Variants of a minibinder against RNA polymerase sigma-35 factor

The target, RNA polymerase sigma-35 factor from Bacillota (possibly a single domain): MLLSDVLGTENDEIYKIIEEEIDKNLLFMALDKLSDREKQIMELRFGLSTRGNEKTQKEVANILGISQSYISRLEKKIISRLKKEMKKFV

The starting minibinder, 69 residues: MKSKEEIIEEIREFVKERAKKYGVPEKEAEALEKVAIEALREYGYNAKGIEYALLITKIYIALNYGKDR

Computed backbone of the complex, before any changes:
Amino acid sequence: MLLSDVLGTENDEIYKIIEEEIDKNLLFMALDKLSDREKQIMELRFGLSTRGNEKTQKEVANILGISQSYISRLEKKIISRLKKEMKKFV
Amino acid sequence: MKSKEEIIEEIREFVKERAKKYGVPEKEAEALEKVAIEALREYGYNAKGIEYALLITKIYIALNYGKDR
Repeated sequence: MLLSDVLGTENDEIYKIIEEEIDKNLLFMALDKLSDREKQIMELRFGLSTRGNEKTQKEVANILGISQSYISRLEKKIISRLKKEMKKFV
Repeated sequence: MKSKEEIIEEIREFVKERAKKYGVPEKEAEALEKVAIEALREYGYNAKGIEYALLITKIYIALNYGKDR
């Protein structure tokens, strides 16, 4: 069985699978690039290490002594990639 | 003793319950389940993978269906 035989029957589906894998990797690369501080921001913001008690951006900024605008930019980056990943399955 | 399949099902149930609580449409909730489960595949069926599956779920729902930011 030649590789070309497999590829020739479902080329569009194979390209779609490759594109989806690339986009998935971009999401997880963004999550992996989060520093320990940025992970702490997300944990406090969304209650990841507690019983789900979410905090506002202002509350997290006050707790950690950082700017609210930095938290907003971090969230926008992550949600943008998350929305891309979600569209693959909707 | 938890298997890989049991961990996947616990993540699915968490996503379903949270999505229902916040009024996320069922089709969108199903897509979110799949993305959360990808975190398990990427980071493992362990504490790290579970943490990222929960992160993905909580971030998505809070930012699109949650209360004040």

The site is mostly helical. Target Phe28, Leu31, Ile78, Ile79, Leu82, Met86 and Phe89 form a hydrophobic surface that extends to Phe46 and Leu48, with charged residues around it. The binder covers it mainly with helices 2 and 3. All the complexes here are modelled, so structures and outcomes alike are predictions, not measurements. Each mutant is made from and compared with the reference, the best design so far, initially the starting sequence.

1. Binder alanine 31 goes to lysine and isoleucine 59 to glutamine. Ala31 rests against target Met86 and Phe89, and Ile59 against target Phe46 and Ile78. The calculation strongly disfavors the pair and finds no reliable pose. Polar groups probably suit these greasy patches poorly, though either mutation could be responsible.

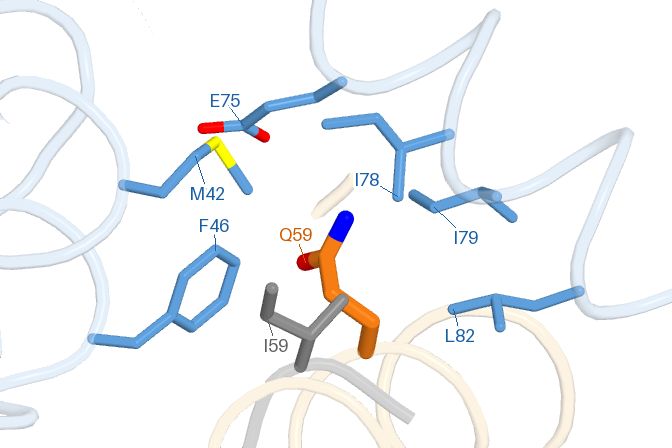
Isoleucine 59 to glutamine near target Phe46 and Ile78, with the old side chain gray, the new one orange and target residues blue. Dashes in these pictures mark polar contacts in a single prediction; the description keeps to bonds found in a majority of the models.

2. Binder leucine 32, which touches target Met86, changes to methionine, and isoleucine 56, which touches target Leu31 and Leu82, to leucine. The mutant underperforms in silico, and its placement is uncertain. Both mutations preserve hydrophobicity, suggesting that shape matters at one or both positions.

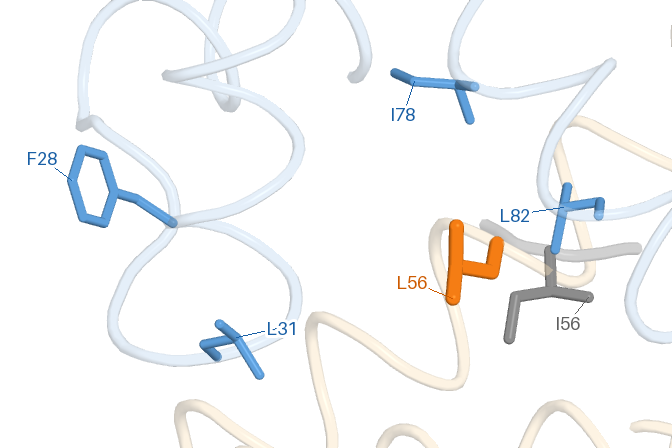
Isoleucine 56 to leucine, with target Leu31 and Leu82.

3. Binder lysine 58 goes to arginine. The lysine lies along target Phe46 and Leu48 and hydrogen bonds to the Gly47 backbone. By the score the two designs are about level, so the reference stays. Arg58 keeps only the Leu48 contact, while binder Ile59 picks up target Met42, perhaps in compensation.

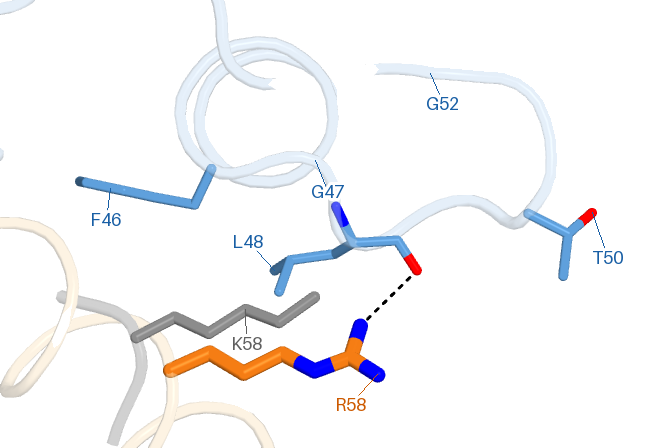
Lysine 58 to arginine, with target Phe46, Gly47 and Leu48.

4. Binder tyrosine 22 goes to arginine and tyrosine 52 to tryptophan. The first grazes target Glu54, and the second leans on target Leu31. Predicted binding is essentially unchanged, and neither is kept. Arg22 has no stable partner, Trp52 adds target Lys39, and binder Glu42 comes near the like-charged target Asp32. Small gains and losses may cancel.

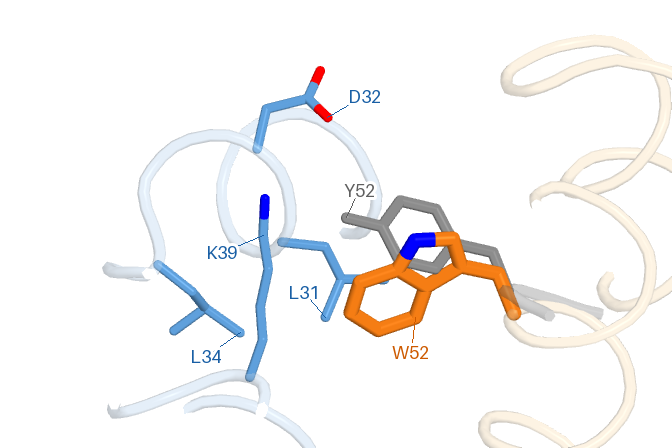
Tyrosine 52 to tryptophan, with target Leu31 and Lys39.

5. Binder tyrosine 60, lying against target Leu82 and Met86, changes to glutamine. This mutant is predicted to bind far worse and yields no dependable complex. The ring likely supplies a broad nonpolar face that a flexible amide cannot replace.

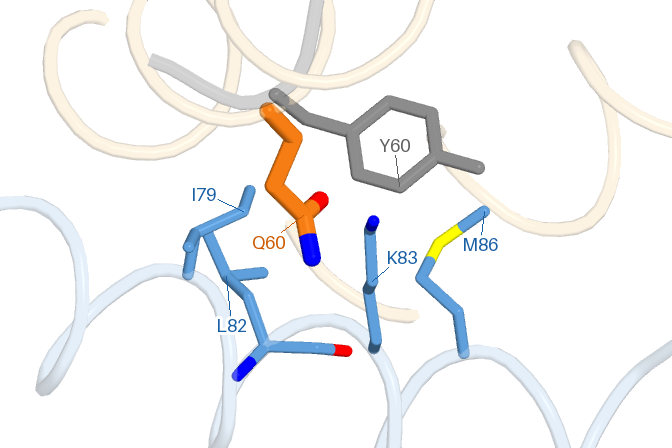
Tyrosine 60 to glutamine, with target Leu82 and Met86.

6. Binder glutamate 38 goes to tyrosine. The glutamate touches target Phe28 and Phe89 and sits near the like charge of Glu85. The result is far inferior by the score, with no settled pose. Removing a repulsion might have helped, and the contacts leave the loss unexplained, although the ring may be too bulky.

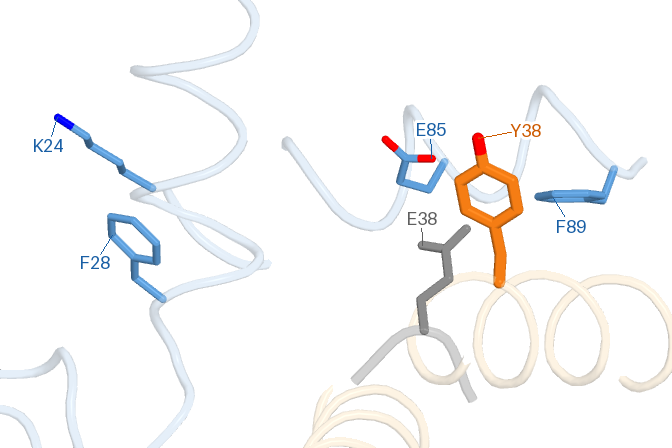
Glutamate 38 to tyrosine, with target Phe28, Glu85 and Phe89.

7. Binder tyrosine 43 goes to threonine. The tyrosine covers target Phe28 and Asp32, hydrogen bonding to Asp32 and the Phe28 backbone. The mutant is disfavored by the calculation and cannot be placed with confidence. A short, branched side chain probably fails to reach the surface the ring covers.

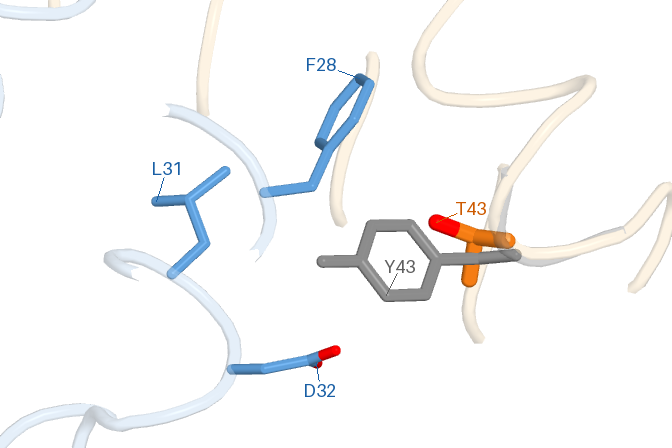
Tyrosine 43 to threonine, with target Phe28, Leu31 and Asp32.

8. Binder leucine 32 goes to methionine, leucine 63 to isoleucine and arginine 69 to leucine. Leu32 meets target Met86, Leu63 meets target Phe46 and Ile79, and Arg69 forms a salt bridge with target Glu75 near Arg45. The combination underperforms badly in silico, without a reliable pose. Altered packing and loss of the salt bridge could both contribute.

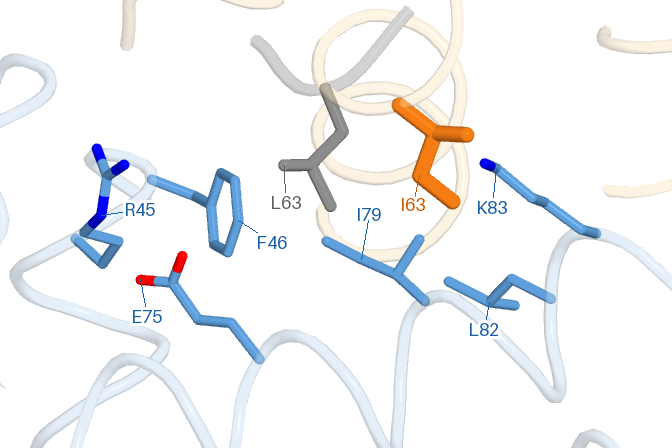
Leucine 63 to isoleucine, with target Phe46 and Ile79.

9. Binder glutamate 51, close to target Glu43, changes to tyrosine, and alanine 62, against target Phe46, to asparagine. The mutant is predicted to bind better and becomes the reference. Tyr51 lies against target Glu43 and Leu48, while Asn62 keeps Phe46 and hydrogen bonds to target Glu54. Binder Lys58 gains a bond to the target Phe46 backbone, and binder Tyr60 reaches target Ile79. Relieved repulsion and added contacts plausibly help, but the credit cannot be divided.

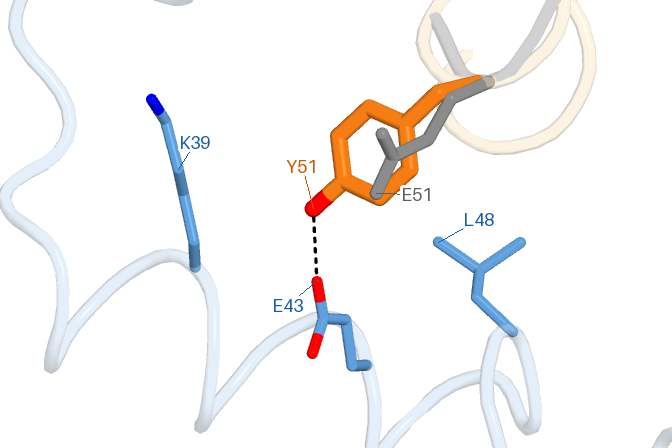
Glutamate 51 to tyrosine, with target Lys39, Glu43 and Leu48.

10. Binder alanine 31 goes to phenylalanine, leucine 54 to valine and asparagine 62 to histidine. Ala31 adjoins target Met86 and Phe89, Leu54 brushes target Leu48, and Asn62 engages target Phe46 and Glu54. The calculation heavily disfavors this mutant and leaves its pose unresolved. Crowding at position 31 or 62 is a possible cause.

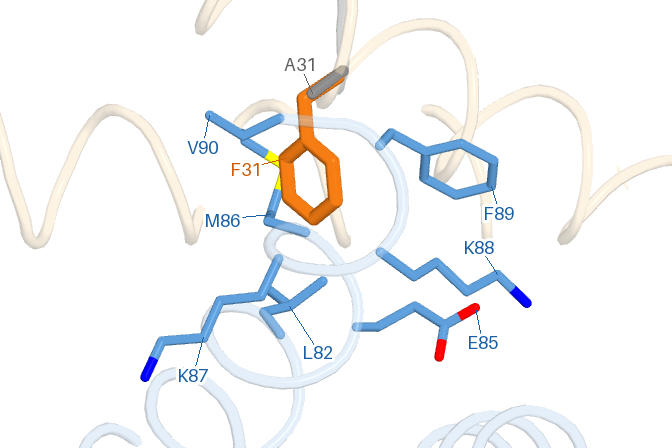
Alanine 31 to phenylalanine, with target Met86 and Phe89.

11. Binder leucine 54, in glancing contact with target Leu48, changes to aspartate. It outperforms the reference in silico and replaces it. Asp54 itself still hardly meets the target, but binder Tyr22 and Tyr52 gain hydrogen bonds to target Glu54 and Lys39, respectively. Binder Lys58 now bonds to the backbone of target Gly47 instead of Phe46. The benefit may be indirect, with a polar residue at the rim letting neighbors settle.

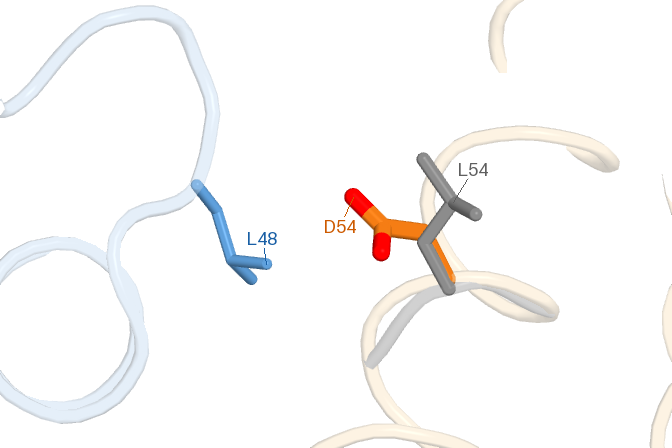
Leucine 54 to aspartate, with target Leu48.

12. Binder leucine 32 goes to glutamate, glutamate 38 to histidine and leucine 55 to valine. Leu32 contacts target Met86, and Leu55 target Met42 and Leu48. In this reference Glu38 touches target Lys24, Phe28, Glu85 and Phe89 and forms a salt bridge with Lys88. Predicted binding is far worse, and no trustworthy pose emerges. A buried charge, a lost salt bridge or shortened packing could each be responsible.

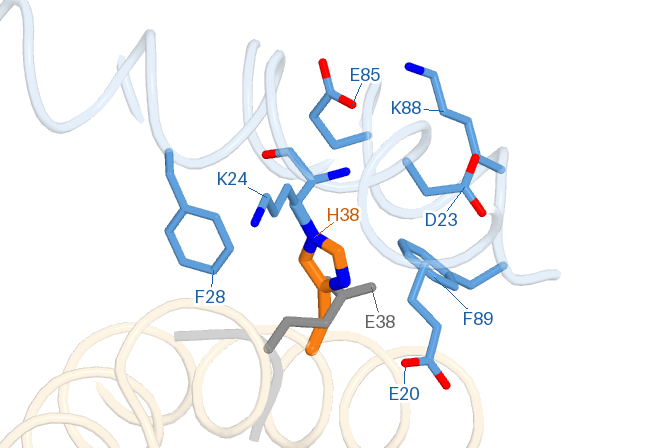
Glutamate 38 to histidine, with target Lys24, Phe28, Lys88 and Phe89.

13. Binder aspartate 54, skimming target Leu48, changes to threonine, and tyrosine 60, against target Ile79, Leu82 and Met86, to glutamine. The pair is far inferior by the score, its placement doubtful. Gln60 alone was similarly costly in mutant 5, so this says little about Thr54.

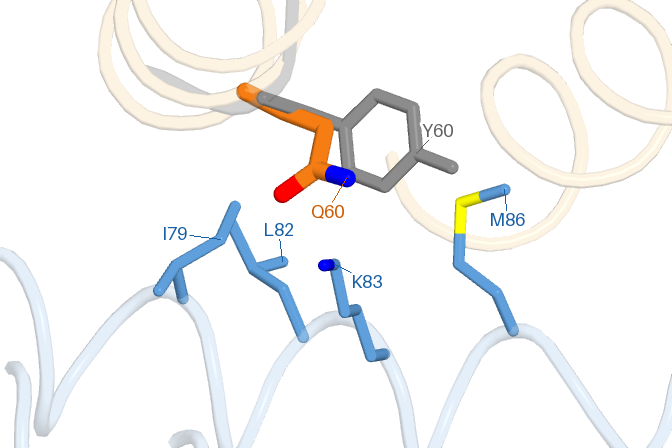
Tyrosine 60 to glutamine, with target Ile79, Leu82 and Met86.

14. Binder glutamate 38 goes to aspartate and arginine 69 to lysine. Glu38 has the packing and salt bridge described above, and the Arg69 backbone now hydrogen bonds to target Arg45. The calculation disfavors the mutant. Asp38 retains only its unfavorable proximity to target Glu85, and Lys69 has no persistent contact. Both charges are conserved, so reach and shape probably matter.

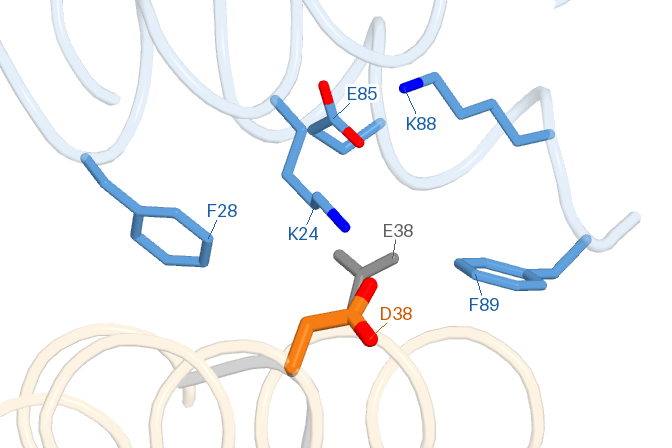
Glutamate 38 to aspartate, with target Phe28, Glu85 and Lys88.

15. Binder leucine 32 and leucine 63 both go to alanine. The first touches target Met86, the second target Phe46, Glu75 and Ile79. In silico the mutant underperforms by a wide margin. Ala32 scarcely reaches Met86, and Ala63 keeps only Ile79. Binder Leu55 also loses target Met42, and binder Tyr60 loses target Ile79 and Leu82, suggesting that the truncations loosen neighboring packing.

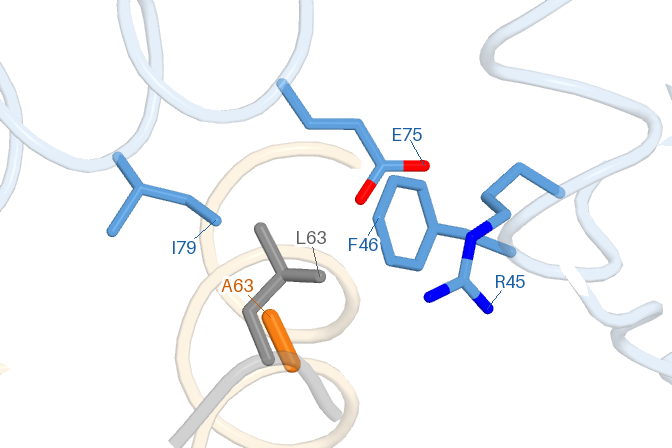
Leucine 63 to alanine, with target Phe46, Glu75 and Ile79.

16. Binder tyrosine 43 goes to phenylalanine, isoleucine 56 to leucine and leucine 63 to tyrosine. Tyr43 touches and hydrogen bonds to target Phe28 and Asp32, Ile56 meets target Leu31 and Leu82, and Leu63 meets target Phe46, Glu75 and Ile79. Favored by the calculation, this becomes the reference. Phe43 gives up the hydrogen bonds but adds target Leu31, Leu56 adds target Leu27, and Tyr63 lies against target Ile79 and Lys83. Binder Lys48 gains a salt bridge to target Asp32 and binder Val35 reaches target Leu82, though the Tyr22 and Tyr52 bonds gained in mutant 11 disappear. Broader hydrophobic coverage may explain the joint gain. Leu56 is acceptable here, hinting that Met32 was the trouble in mutant 2.

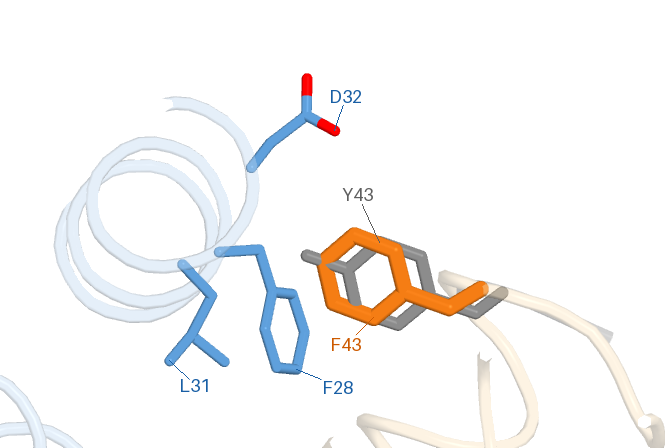
Tyrosine 43 to phenylalanine, with target Phe28, Leu31 and Asp32.

Mutant 16 is the best of the series and is predicted to bind far better than the start. It carries Phe43, Tyr51, Asp54, Leu56, Asn62 and Tyr63.

Its sequence: MKSKEEIIEEIREFVKERAKKYGVPEKEAEALEKVAIEALREFGYNAKGIYYADLLTKIYINYNYGKDR

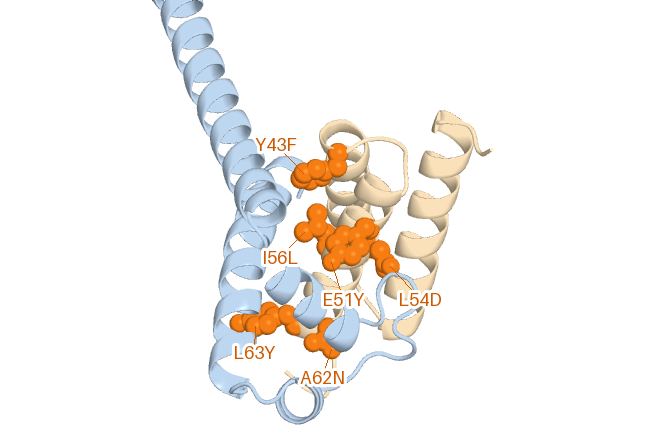
The final complex, with the target pale blue, the binder pale orange and side chains that differ from the start as orange spheres.

Against this target, the predictions favor a continuous nonpolar binder face. Ala31, Leu32 and Val35 cover the patch around target Met86 and Phe89, while Leu55, Leu56, Ile59 and Tyr60 line helix 3. The clearest evidence is for aromatic rings at binder positions 60 and 43, with the hydroxyl at 43 apparently dispensable. Combined mutations suggest, less firmly, keeping position 31 small, 32 as leucine and 63 large.

Around that face, the calculations favor binder glutamate at 38, long enough to reach target Lys88, and aspartate over leucine at 54. They also favor binder Tyr51, facing target Glu43, together with Asn62. They argue against putting polar side chains into the hydrophobic center or trimming the residues that fill it, and even mutations that conserve charge or hydrophobicity can weaken predicted binding.